# Computed nanobody variants against a DUF2442 domain-containing protein

The target is a DUF2442 domain-containing protein from Cytophagales; the sequence used may be one domain of it.

Target sequence: MKYERIPHITQILKVEPFKVTCLWNTGEVRVKEFEEDLKQWKADDYEMLLSLIDYDTFRYVSVGETGTLQWVNVPVTFTFDGETRTEPLDLDPIVLYETSKPLSAYRLVPVEEAA

Starting nanobody, numbered sequentially along the chain: QVQLQESGGGLVQAGGSLRLSCAASGITLSSGLMAWYRQTPGKQRERIAIITKKGVIFYVDSVKGRFTISRDDAKNTMYLQMNSLIPEDTAVYYCNLDPGPYIRGPHFWGRGTQVTVSS

Predicted complex (target, then binder):
């Protein structure tokens, strides 16, 4: 069976130059790296997203009400049912989940040994 | 000129089944994240079933085990098989395609198809 619970982010644990480490409702800690996304968004001319190339903009990421990464400092304008709306940038949590990596995929320094 | 067209809605008794279809033109459905949403009057649209580009499938708890999302890439069509229907499933059902950049907002939507489940 290929279906799972809908994943959503419960907490941001760390924000670094173009990475966000998150706790998910699945119990997982996952790291989302944005460097390739930023390159692709630039190449595809997604102008509204290009402000994220500036880390002073990127670092103000938060968890939105929909359980995903949101930038209240990055407005996105779109048309829905003939009406123009402007809302904070809000990423799809399904895509974030699929394109992030579990923390275990990274080389870690053991916490007890470091103390 | 991307168009998504739902079909297969209607009136059905509780416990019954329906199969919704979403045919696409002007875009390839497998190029993005595909989903079914539903909306009851006065409420926000709810995303209930998702199939990703890689074919990974997600459901909300209220439909899990009763609804099955699928796609036929050769026909450029997405389906929602709805079984064991209950009156709470009454809504307008919409197909949705997000071809990227996977943000809230600029998606492609069908016009919707009404599903009514009588008790």
């Amino acid at each position: 069976m290929k279906y799972e619970r809908i994943p959503h982010i419960t907490q941001i644990l760390k924000v670094e130059p173009f990475k966000v480490t998150c706790l998910w409702n699945t119990g997982e800690v996952r790291v989302k790296e944005f460097e390739e996304d930023l390159k692709q968004w630039k190449a595809d001319d997604y102008e509204m997203l290009l402000s994220l190339i500036d880390y002073d903009t990127f670092r103000y990421v938060s968890v939105g009400e929909t359980g995903t990464l949101q930038w209240v400092n990055v407005p996105v304008t779109f048309t829905f049912d003939g009406e123009t709306r402007t809302e904070p940038l809000d990423l799809d949590p399904i895509v974030l989940y699929e394109t992030s990596k579990p923390l275990s995929a990274y080389r870690l320094v053991p916490v007890e040994e470091a103390a | 000129q991307v168009q998504l067209q739902e079909s297969g809605g209607g009136l059905v008794q509780a416990g019954g089944s329906l199969r919704l279809s979403c045919a696409a033109s002007g875009i390839t459905l497998s190029s993005g994240l595909m989903a079914w949403y539903r909306q009851t009057p006065g409420k926000q649209r709810e995303r209930i079933a998702i199939i990703t580009k890689k074919g990974v499938i997600f459901y909300v708890d209220s439909v899990k085990g009763r609804f099955t999302i699928s796609r036929d890439d050769a026909k450029n069509t997405m389906y929602l098989q709805m079984n064991s229907l209950i009156p709470e499933d009454t809504a307008v059902y919409y197909c949705n395609l997000d071809p990227g950049p996977y943000i809230r907002g600029p998606h492609f939507w069908g016009r919707g198809t009404q599903v009514t489940v009588s008790s």

Every structure described here, and every stated effect on binding, comes from a structure prediction model and not from a laboratory test.

## 1. G55P and D98Q

The first variant combines two mutations. G55P lies in CDR2, where G55 has no consistent contact with the target. D98Q lies in CDR3, where D98 sits near the target's D92, two negative charges close together.

The pair is a poorer predicted binder than the starting design, which remains the baseline. The pose shifts, and neither P55 nor Q98 settles against the target. Y102 gains the target's M48 and L49, but T52 loses its hydrogen bond to E98 and K64 loses Y3. Q98 removes the like-charge pairing, so charge alone does not explain the result. Proline may stiffen the CDR2 loop, but the two effects cannot be separated.

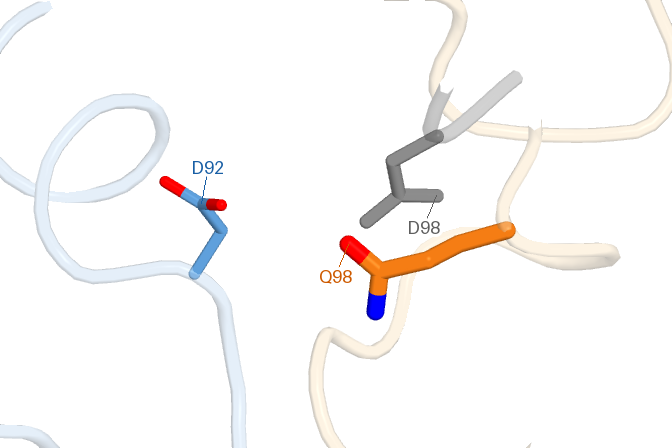
Close-up of D98Q, with the old side chain in gray, the new one in orange and the target's D92 in blue. Throughout, dashed lines are the polar contacts of just the one model drawn; a bond that most other predictions lack is treated as absent in the text.

## 2. G100F and G105W

Both mutations replace a CDR3 glycine with a large aromatic residue. G100 has only marginal contact with the target's Y46, and G105 is equally marginal against F78.

Predicted affinity falls sharply, and the baseline is unchanged. The model places neither new side chain reliably, so no new contacts can be read. A likely reason is size: two bulky rings enter positions that previously held no side chain at all. Which of them does more harm is not resolved here.

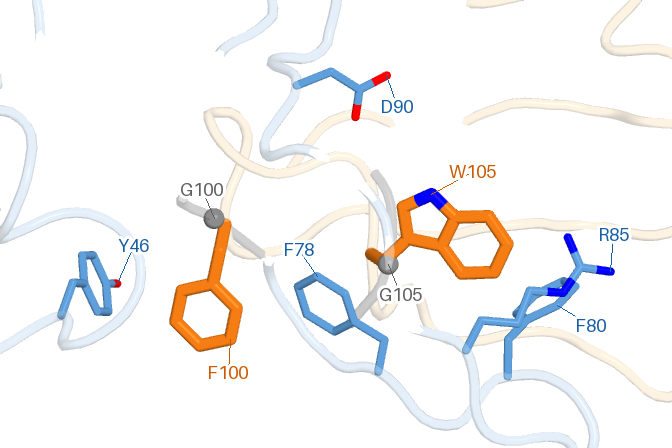
Close-up of G105W and G100F, with the target's Y46, F78, F80, R85 and D90.

## 3. T52S

This single mutation is in CDR2. T52 hydrogen-bonds to the target's E98 and also rests against it.

T52S is superior by the score and becomes the new baseline. S52 keeps the hydrogen bond to E98 while giving up the broader contact. Nearby, the side chain of K54 now hydrogen-bonds to the backbone of E98, and V56 reaches E4. Serine is threonine without a methyl group, so the smaller side chain plausibly leaves room for these neighbors while preserving the polar link.

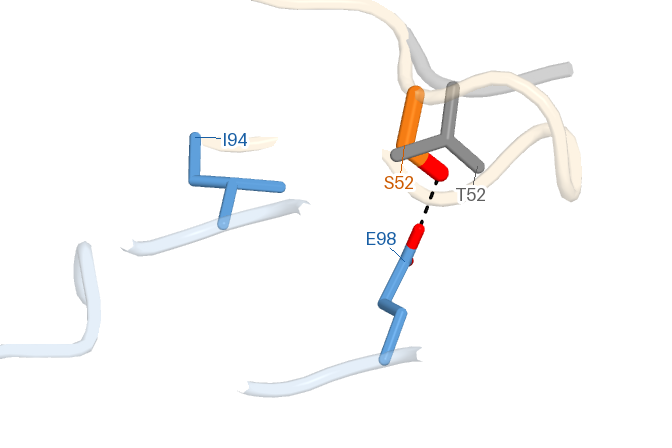
Close-up of T52S, with the target's I94 and E98.

## 4. F58W and Y59N

Two adjacent CDR2 residues change together. In the baseline, F58 lies against the target's E4, I6, P7 and I94, while Y59 contacts Y3.

The double variant is computed to be strongly unfavorable, and the T52S baseline stands. W58 retains P7 and I94 and adds Y97, but loses E4 and I6. N59 has only a faint contact with I6. K54, V56 and K64 also lose contacts with E98, E4 and Y3, respectively. Replacing aromatic Y59 with a small polar side chain probably costs nonpolar contact, though the larger ring at 58 may contribute as well.

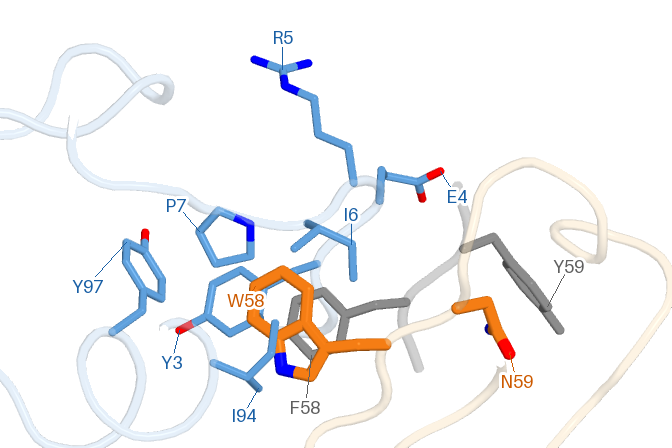
Close-up of F58W and Y59N, with the target's Y3, E4, R5, I6, P7, I94 and Y97.

## 5. G100Y

Here G100 in CDR3 changes alone. As before, the glycine makes only slight contact with the target's Y46.

G100Y is predicted to diminish binding by a large margin, so the baseline does not move. The placement of Y100 is too uncertain to assign contacts. With no second mutation to share the blame, the result points to position 100 itself, and the likely problem is the bulk of the tyrosine side chain.

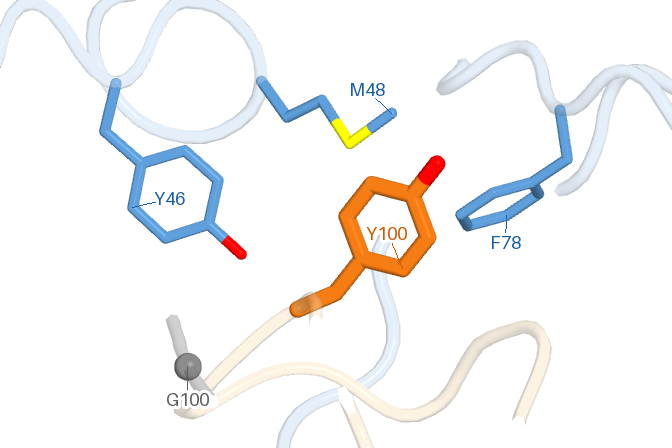
Close-up of G100Y, with the target's Y46, M48 and F78.

## 6. S52R and G105F

This variant pairs a CDR2 mutation with one in CDR3. S52 hydrogen-bonds to the target's E98, and G105 makes only glancing contact with F78.

By the score it is far inferior to the baseline, which is kept. Neither R52 nor F105 has a trustworthy position in the model. Arginine's positive charge could in principle suit the negative E98, so the outcome suggests that charge is not enough here. Both replacements are much larger than the originals, which may be the common difficulty, but their contributions remain mixed.

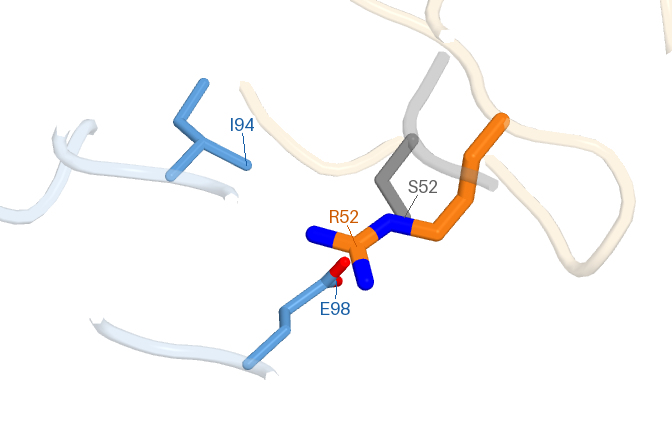
Close-up of S52R, with the variant laid onto the earlier design's pose and the target's I94 and E98 shown.

## 7. F58H and P101I

F58 in CDR2 covers the target's E4, I6, P7 and I94. P101 in CDR3 touches W41, Y46 and L49. Both change in this variant.

The combination is a much poorer predicted binder, and the baseline remains in place. H58 keeps only I94, and I101 keeps only W41. V56 moves from E4 to E98, P106 gains M48, and K54 and K64 lose E98 and Y3. Histidine is smaller and more polar than phenylalanine, which plausibly weakens the nonpolar contact at 58. The separate cost of P101I is unknown.

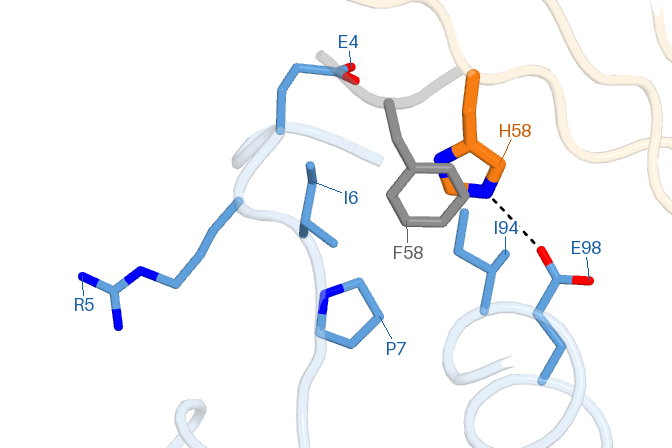
Close-up of F58H, with the target's E4, R5, I6, P7, I94 and E98.

## 8. S52H

Only position 52 in CDR2 changes. S52 supplies a hydrogen bond to the target's E98.

For S52H, predicted affinity drops steeply, leaving the baseline as it was. The model cannot locate the interface around H52 with confidence, so the fate of the hydrogen bond is unclear. Histidine is polar, but its ring is considerably larger than serine's side chain. Size is therefore a reasonable suspect, and in this case no partner mutation complicates the comparison.

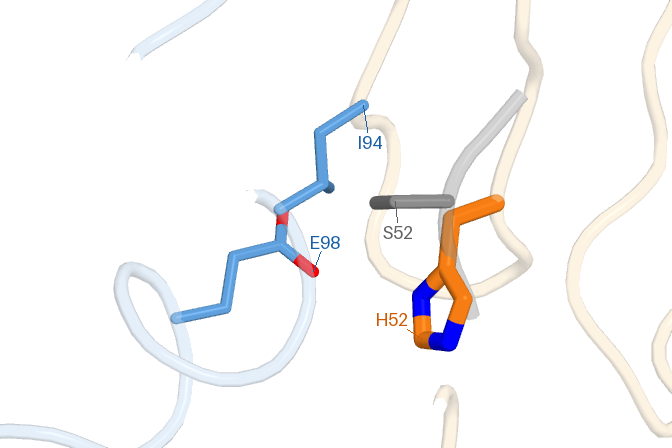
Close-up of S52H, with the variant laid onto the earlier design's pose and the target's I94 and E98 shown.

## 9. K53H and R104H

K53 in CDR2 lies only loosely near the target's E98. R104 in CDR3 is much more engaged: it forms salt bridges with E87 and D90, shares a backbone-to-backbone hydrogen bond with D90, and rests against that residue.

Together, the mutations are predicted to diminish binding severely, and the baseline holds. H53 is as loosely placed as K53. H104 keeps its backbone link and contact with D90 and adds a hydrogen bond to it, but both salt bridges disappear. The pose also shifts, costing R45 its salt bridge with D81 and W109 its contact with F80. Losing arginine's full positive charge beside two acids is the likeliest cause.

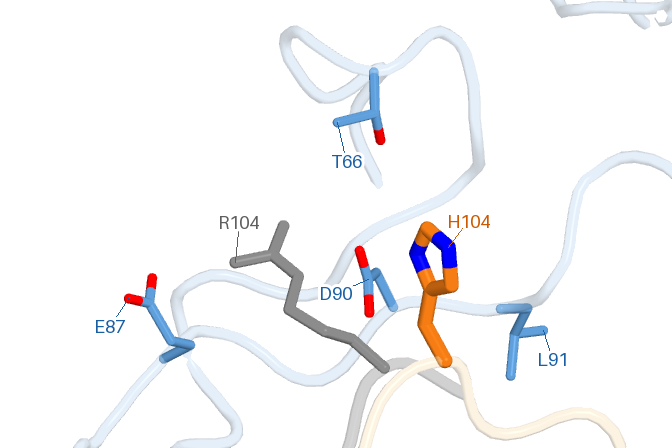
Close-up of R104H, with the target's T66, E87, D90 and L91.

## 10. I57V and Y102V

I57 in CDR2 touches the target's Y3 and pairs backbone to backbone with E4. Y102 in CDR3 does the same with D92, while its side chain lies on V95. Valine replaces both.

The variant is computed to be highly unfavorable, with no change of baseline. V57 retains only a weak contact with E4. V102 turns to M48, L49 and L89, while P101 takes up the backbone bond to D92 and contacts L91 but loses Y46. I103 gains a backbone bond with D90; R45 loses F80 and D81. Valine is smaller than either original, so lost reach may matter, but the wider rearrangement prevents a firm assignment.

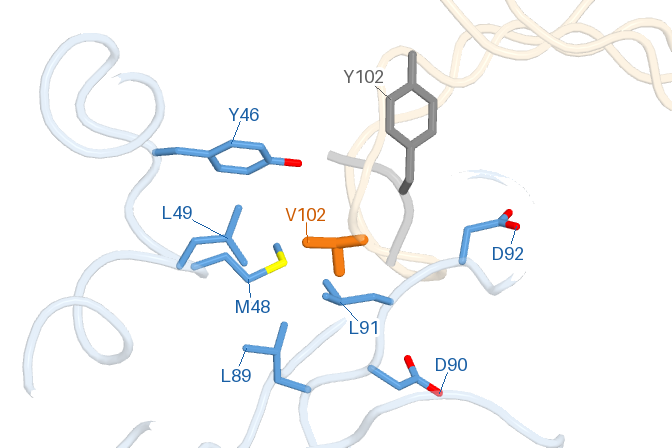
Close-up of Y102V, with the target's Y46, M48, L49, L89, D90, L91 and D92.

## 11. S52P

Position 52 in CDR2 again changes alone, from the serine that hydrogen-bonds to the target's E98.

S52P is far inferior by the score, and S52 stays in the baseline. No reliable contacts can be assigned to P52. Proline's side chain has no polar group with which to replace serine's hydrogen bond to E98, a plausible reason for the fall.

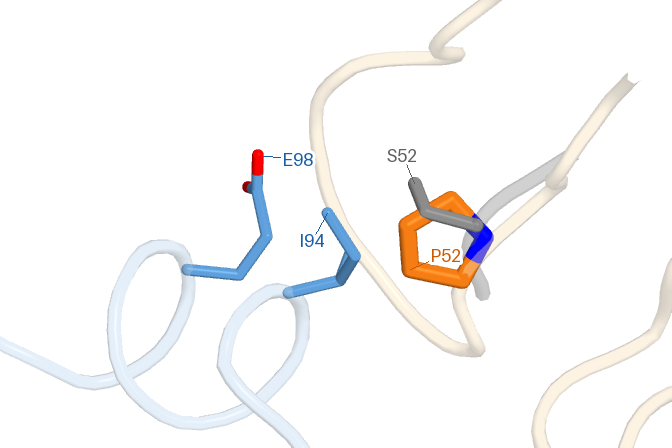
Close-up of S52P, with the target's I94 and E98.

## 12. K54Y and I57T

Both mutations are in CDR2. The side chain of K54 hydrogen-bonds to the backbone of the target's E98 and lies against that residue. I57 touches Y3 and forms a backbone-to-backbone hydrogen bond with E4.

Predicted affinity falls plainly, and the baseline is retained. Y54 still contacts E98 but lacks the hydrogen bond. T57 is only loosely associated with K2, Y3 and E4, and V56 loses E4. Threonine is smaller and more polar than isoleucine, so weaker nonpolar contact at 57 is a fair inference, although K54Y may share responsibility.

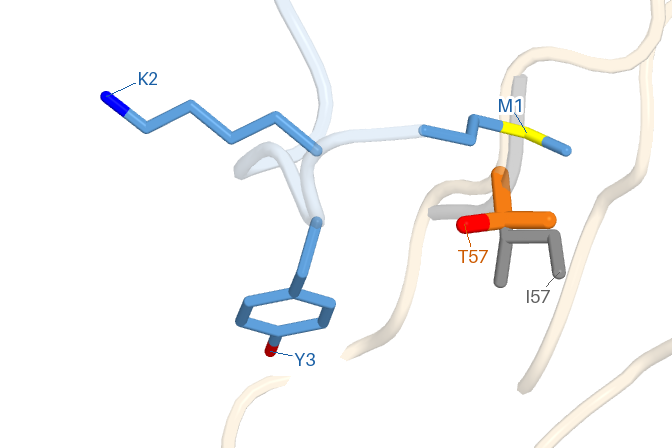
Close-up of I57T, with the target's M1, K2 and Y3.

## 13. Y59R and Y102K

Two tyrosines become positively charged residues. Y59 in CDR2 contacts the target's Y3; Y102 in CDR3 pairs backbone to backbone with D92 and covers V95.

This is a far poorer predicted binder, so the baseline carries on unchanged. Neither R59 nor K102 is positioned well enough for its contacts to be described. Both mutations remove an aromatic ring from a largely nonpolar contact, which probably hurts, but the data do not divide the loss between them.

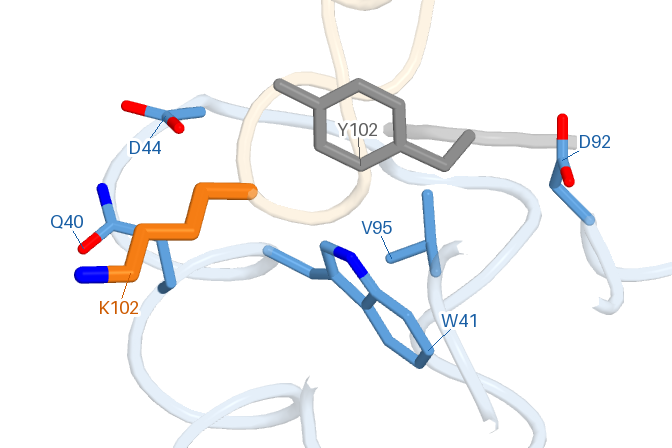
Close-up of Y102K, with the variant laid onto the earlier design's pose and the target's Q40, W41, D44, D92 and V95 shown.

## 14. I50L and G105Y

I50 in CDR2 sits against the target's I94, and G105 in CDR3 has a slight contact with F78.

The pair is predicted to reduce binding greatly; the baseline persists. The model offers no dependable view of L50 or Y105. I50L changes the shape of a nonpolar side chain but not its size, whereas G105Y adds a large ring. The tyrosine is thus the likelier source of trouble, though this variant cannot prove it.

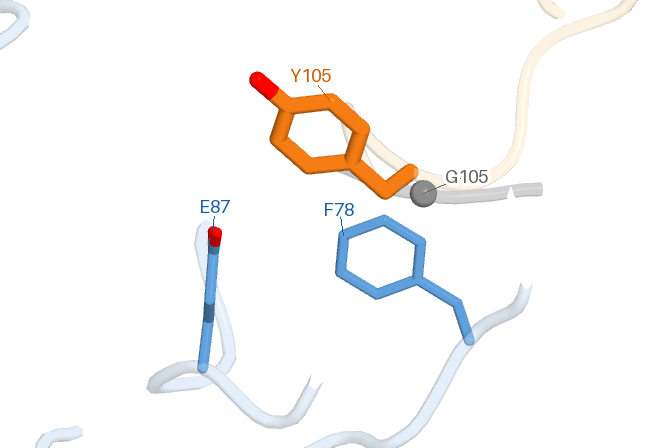
Close-up of G105Y, with the target's F78 and E87.

## 15. G100K

G100 in CDR3, marginally in contact with the target's Y46, is the only residue to change.

G100K is computed to be very unfavorable, and glycine stays in the baseline. K100 touches Y46 no more firmly than G100 does. Y59 gains a backbone-to-backbone hydrogen bond with I6, Y102 hydrogen-bonds to K32, and P101 reaches V95. In exchange, P101 gives up W41 and Y46, and V56 gives up E4. The long lysine side chain may disturb its neighbor P101 without earning a useful contact of its own.

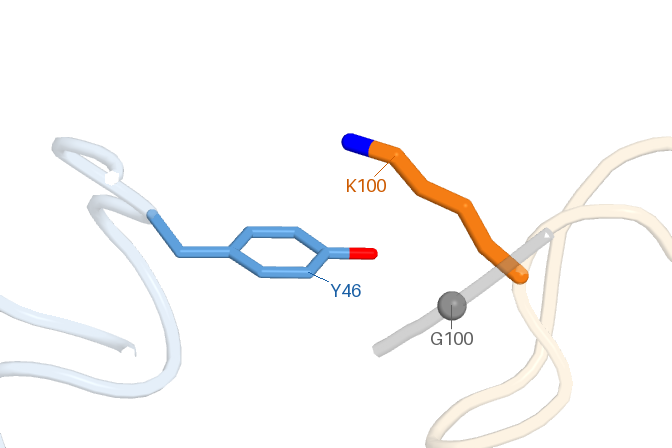
Close-up of G100K, with the target's Y46.

## 16. K54Y and I103Y

K54 in CDR2 hydrogen-bonds through its side chain to the backbone of the target's E98 and rests on that residue. I103 in CDR3 lies against V76 and L89.

Predicted affinity declines by a wide margin, and the baseline is not replaced. Contacts for Y54 and Y103 cannot be read with confidence. Tyrosine is larger and more polar than isoleucine, so it may fit poorly beside V76 and L89. K54Y could also contribute.

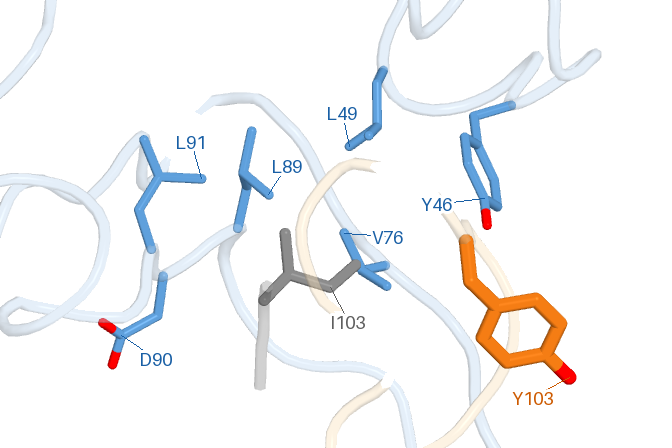
Close-up of I103Y, with the variant laid onto the earlier design's pose and the target's Y46, L49, V76, L89, D90 and L91 shown.

## 17. K53L and K54L

Two neighboring CDR2 lysines become leucines. K53 is only loosely near the target's E98, while K54 contacts E98 and hydrogen-bonds to its backbone.

The double variant is predicted to boost binding, and both leucines enter the baseline alongside S52. L53 now lies on V95. L54 still touches E98, but without the lysine's hydrogen bond. The new nonpolar contact between L53 and V95 probably helps, although the separate effect of each leucine is untested.

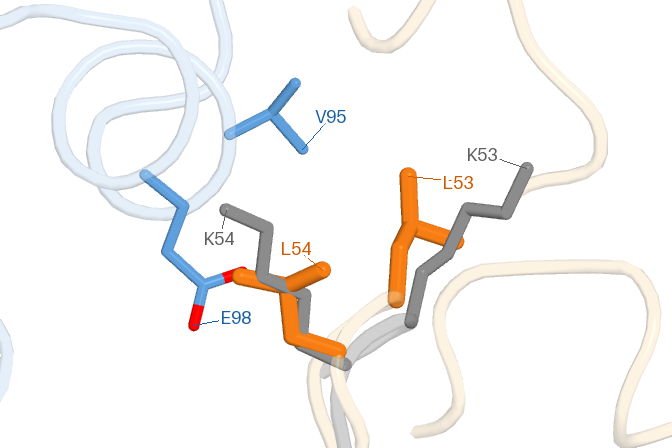
Close-up of K54L and K53L, with the target's V95 and E98.

## 18. I57L and G100P

In the current baseline, I57 in CDR2 has only a light contact with the target's E4. G100 in CDR3 is similarly light against Y46.

This variant is a better predicted binder, so L57 and P100 join the baseline. L57 pairs backbone to backbone with E4, and the backbone of P100 hydrogen-bonds to Y46. L33 also gains D92, and P106 gains F78. Proline is compact and rigid, which may help hold the CDR3 loop in place, but the gain belongs to the pair.

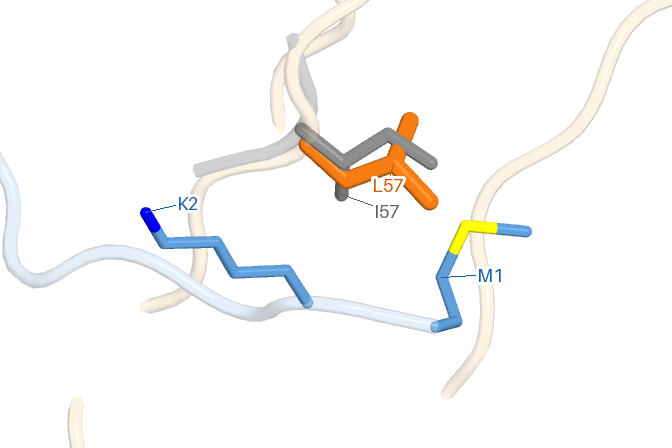
Close-up of I57L, with the target's M1 and K2.

## 19. S52N and P106S

S52 in CDR2 hydrogen-bonds to the target's E98, and P106 in CDR3 contacts F78.

The result is a much poorer predicted binder, and the baseline is kept. N52 preserves the hydrogen bond and adds contact with E98, while S106 has no consistent contact. L33 gains I94 and D98 touches D92, but L54 loses E98 and I103 loses V76. Exchanging proline for a smaller, polar serine plausibly weakens the nonpolar contact with F78. Asparagine's extra size may also matter.

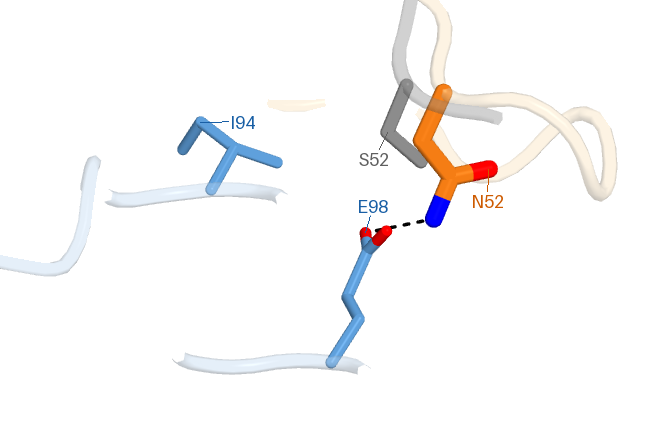
Close-up of S52N, with the target's I94 and E98.

## The overall best

The best design is the variant from trial 18, which carries T52S, K53L, K54L, I57L and G100P. It is a far better predicted binder than the starting design.

Final nanobody sequence: QVQLQESGGGLVQAGGSLRLSCAASGITLSSGLMAWYRQTPGKQRERIAIISLLGVLFYVDSVKGRFTISRDDAKNTMYLQMNSLIPEDTAVYYCNLDPPPYIRGPHFWGRGTQVTVSS

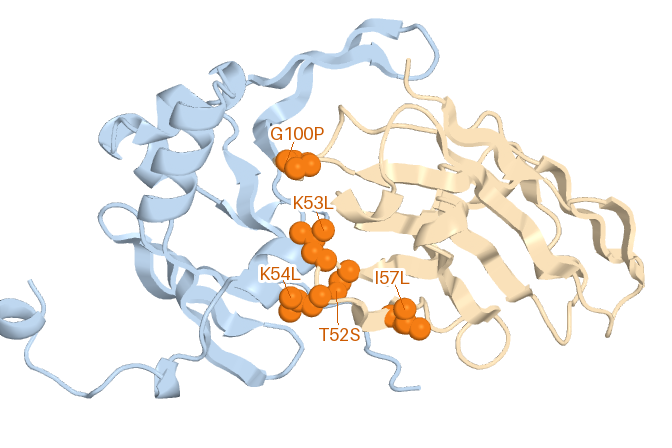
The whole final complex, with the target in pale blue, the binder in pale orange and the side chains that differ from the start as orange spheres.

## What this target wants from a binder

The predictions favor a small, polar residue at binder position 52, facing the target's E98. Serine beats threonine, while histidine and proline each fail alone. Arginine and asparagine also fare badly, though each arrives with another mutation. Asparagine keeps the hydrogen bond, so that bond alone is not sufficient.

Around it, CDR2 favors nonpolar side chains. Leucines at 53 and 54 score well together, with L53 against V95. At 57, leucine belongs to a successful pair, while valine and threonine belong to losing ones. Phenylalanine at 58 and tyrosine at 59 look worth keeping against the surface formed by Y3, E4, I6, P7 and I94, although neither was tested alone.

In CDR3, position 100 should stay compact: tyrosine and lysine each fail there alone, while proline succeeds alongside I57L. Aromatic residues at 105 appear only in losing pairs, so glycine is the cautious choice. The predictions also favor keeping P101 near W41, Y46 and L49; Y102 on V95; I103 near V76 and L89; and P106 on F78. R104 should probably keep its full positive charge, facing E87 and D90. Each of these last residues was changed only alongside another, so the advice is provisional.

What to avoid, then, is bulk at 52 and 100, probably bulk at 105, and the loss of nonpolar or aromatic contact elsewhere in the interface.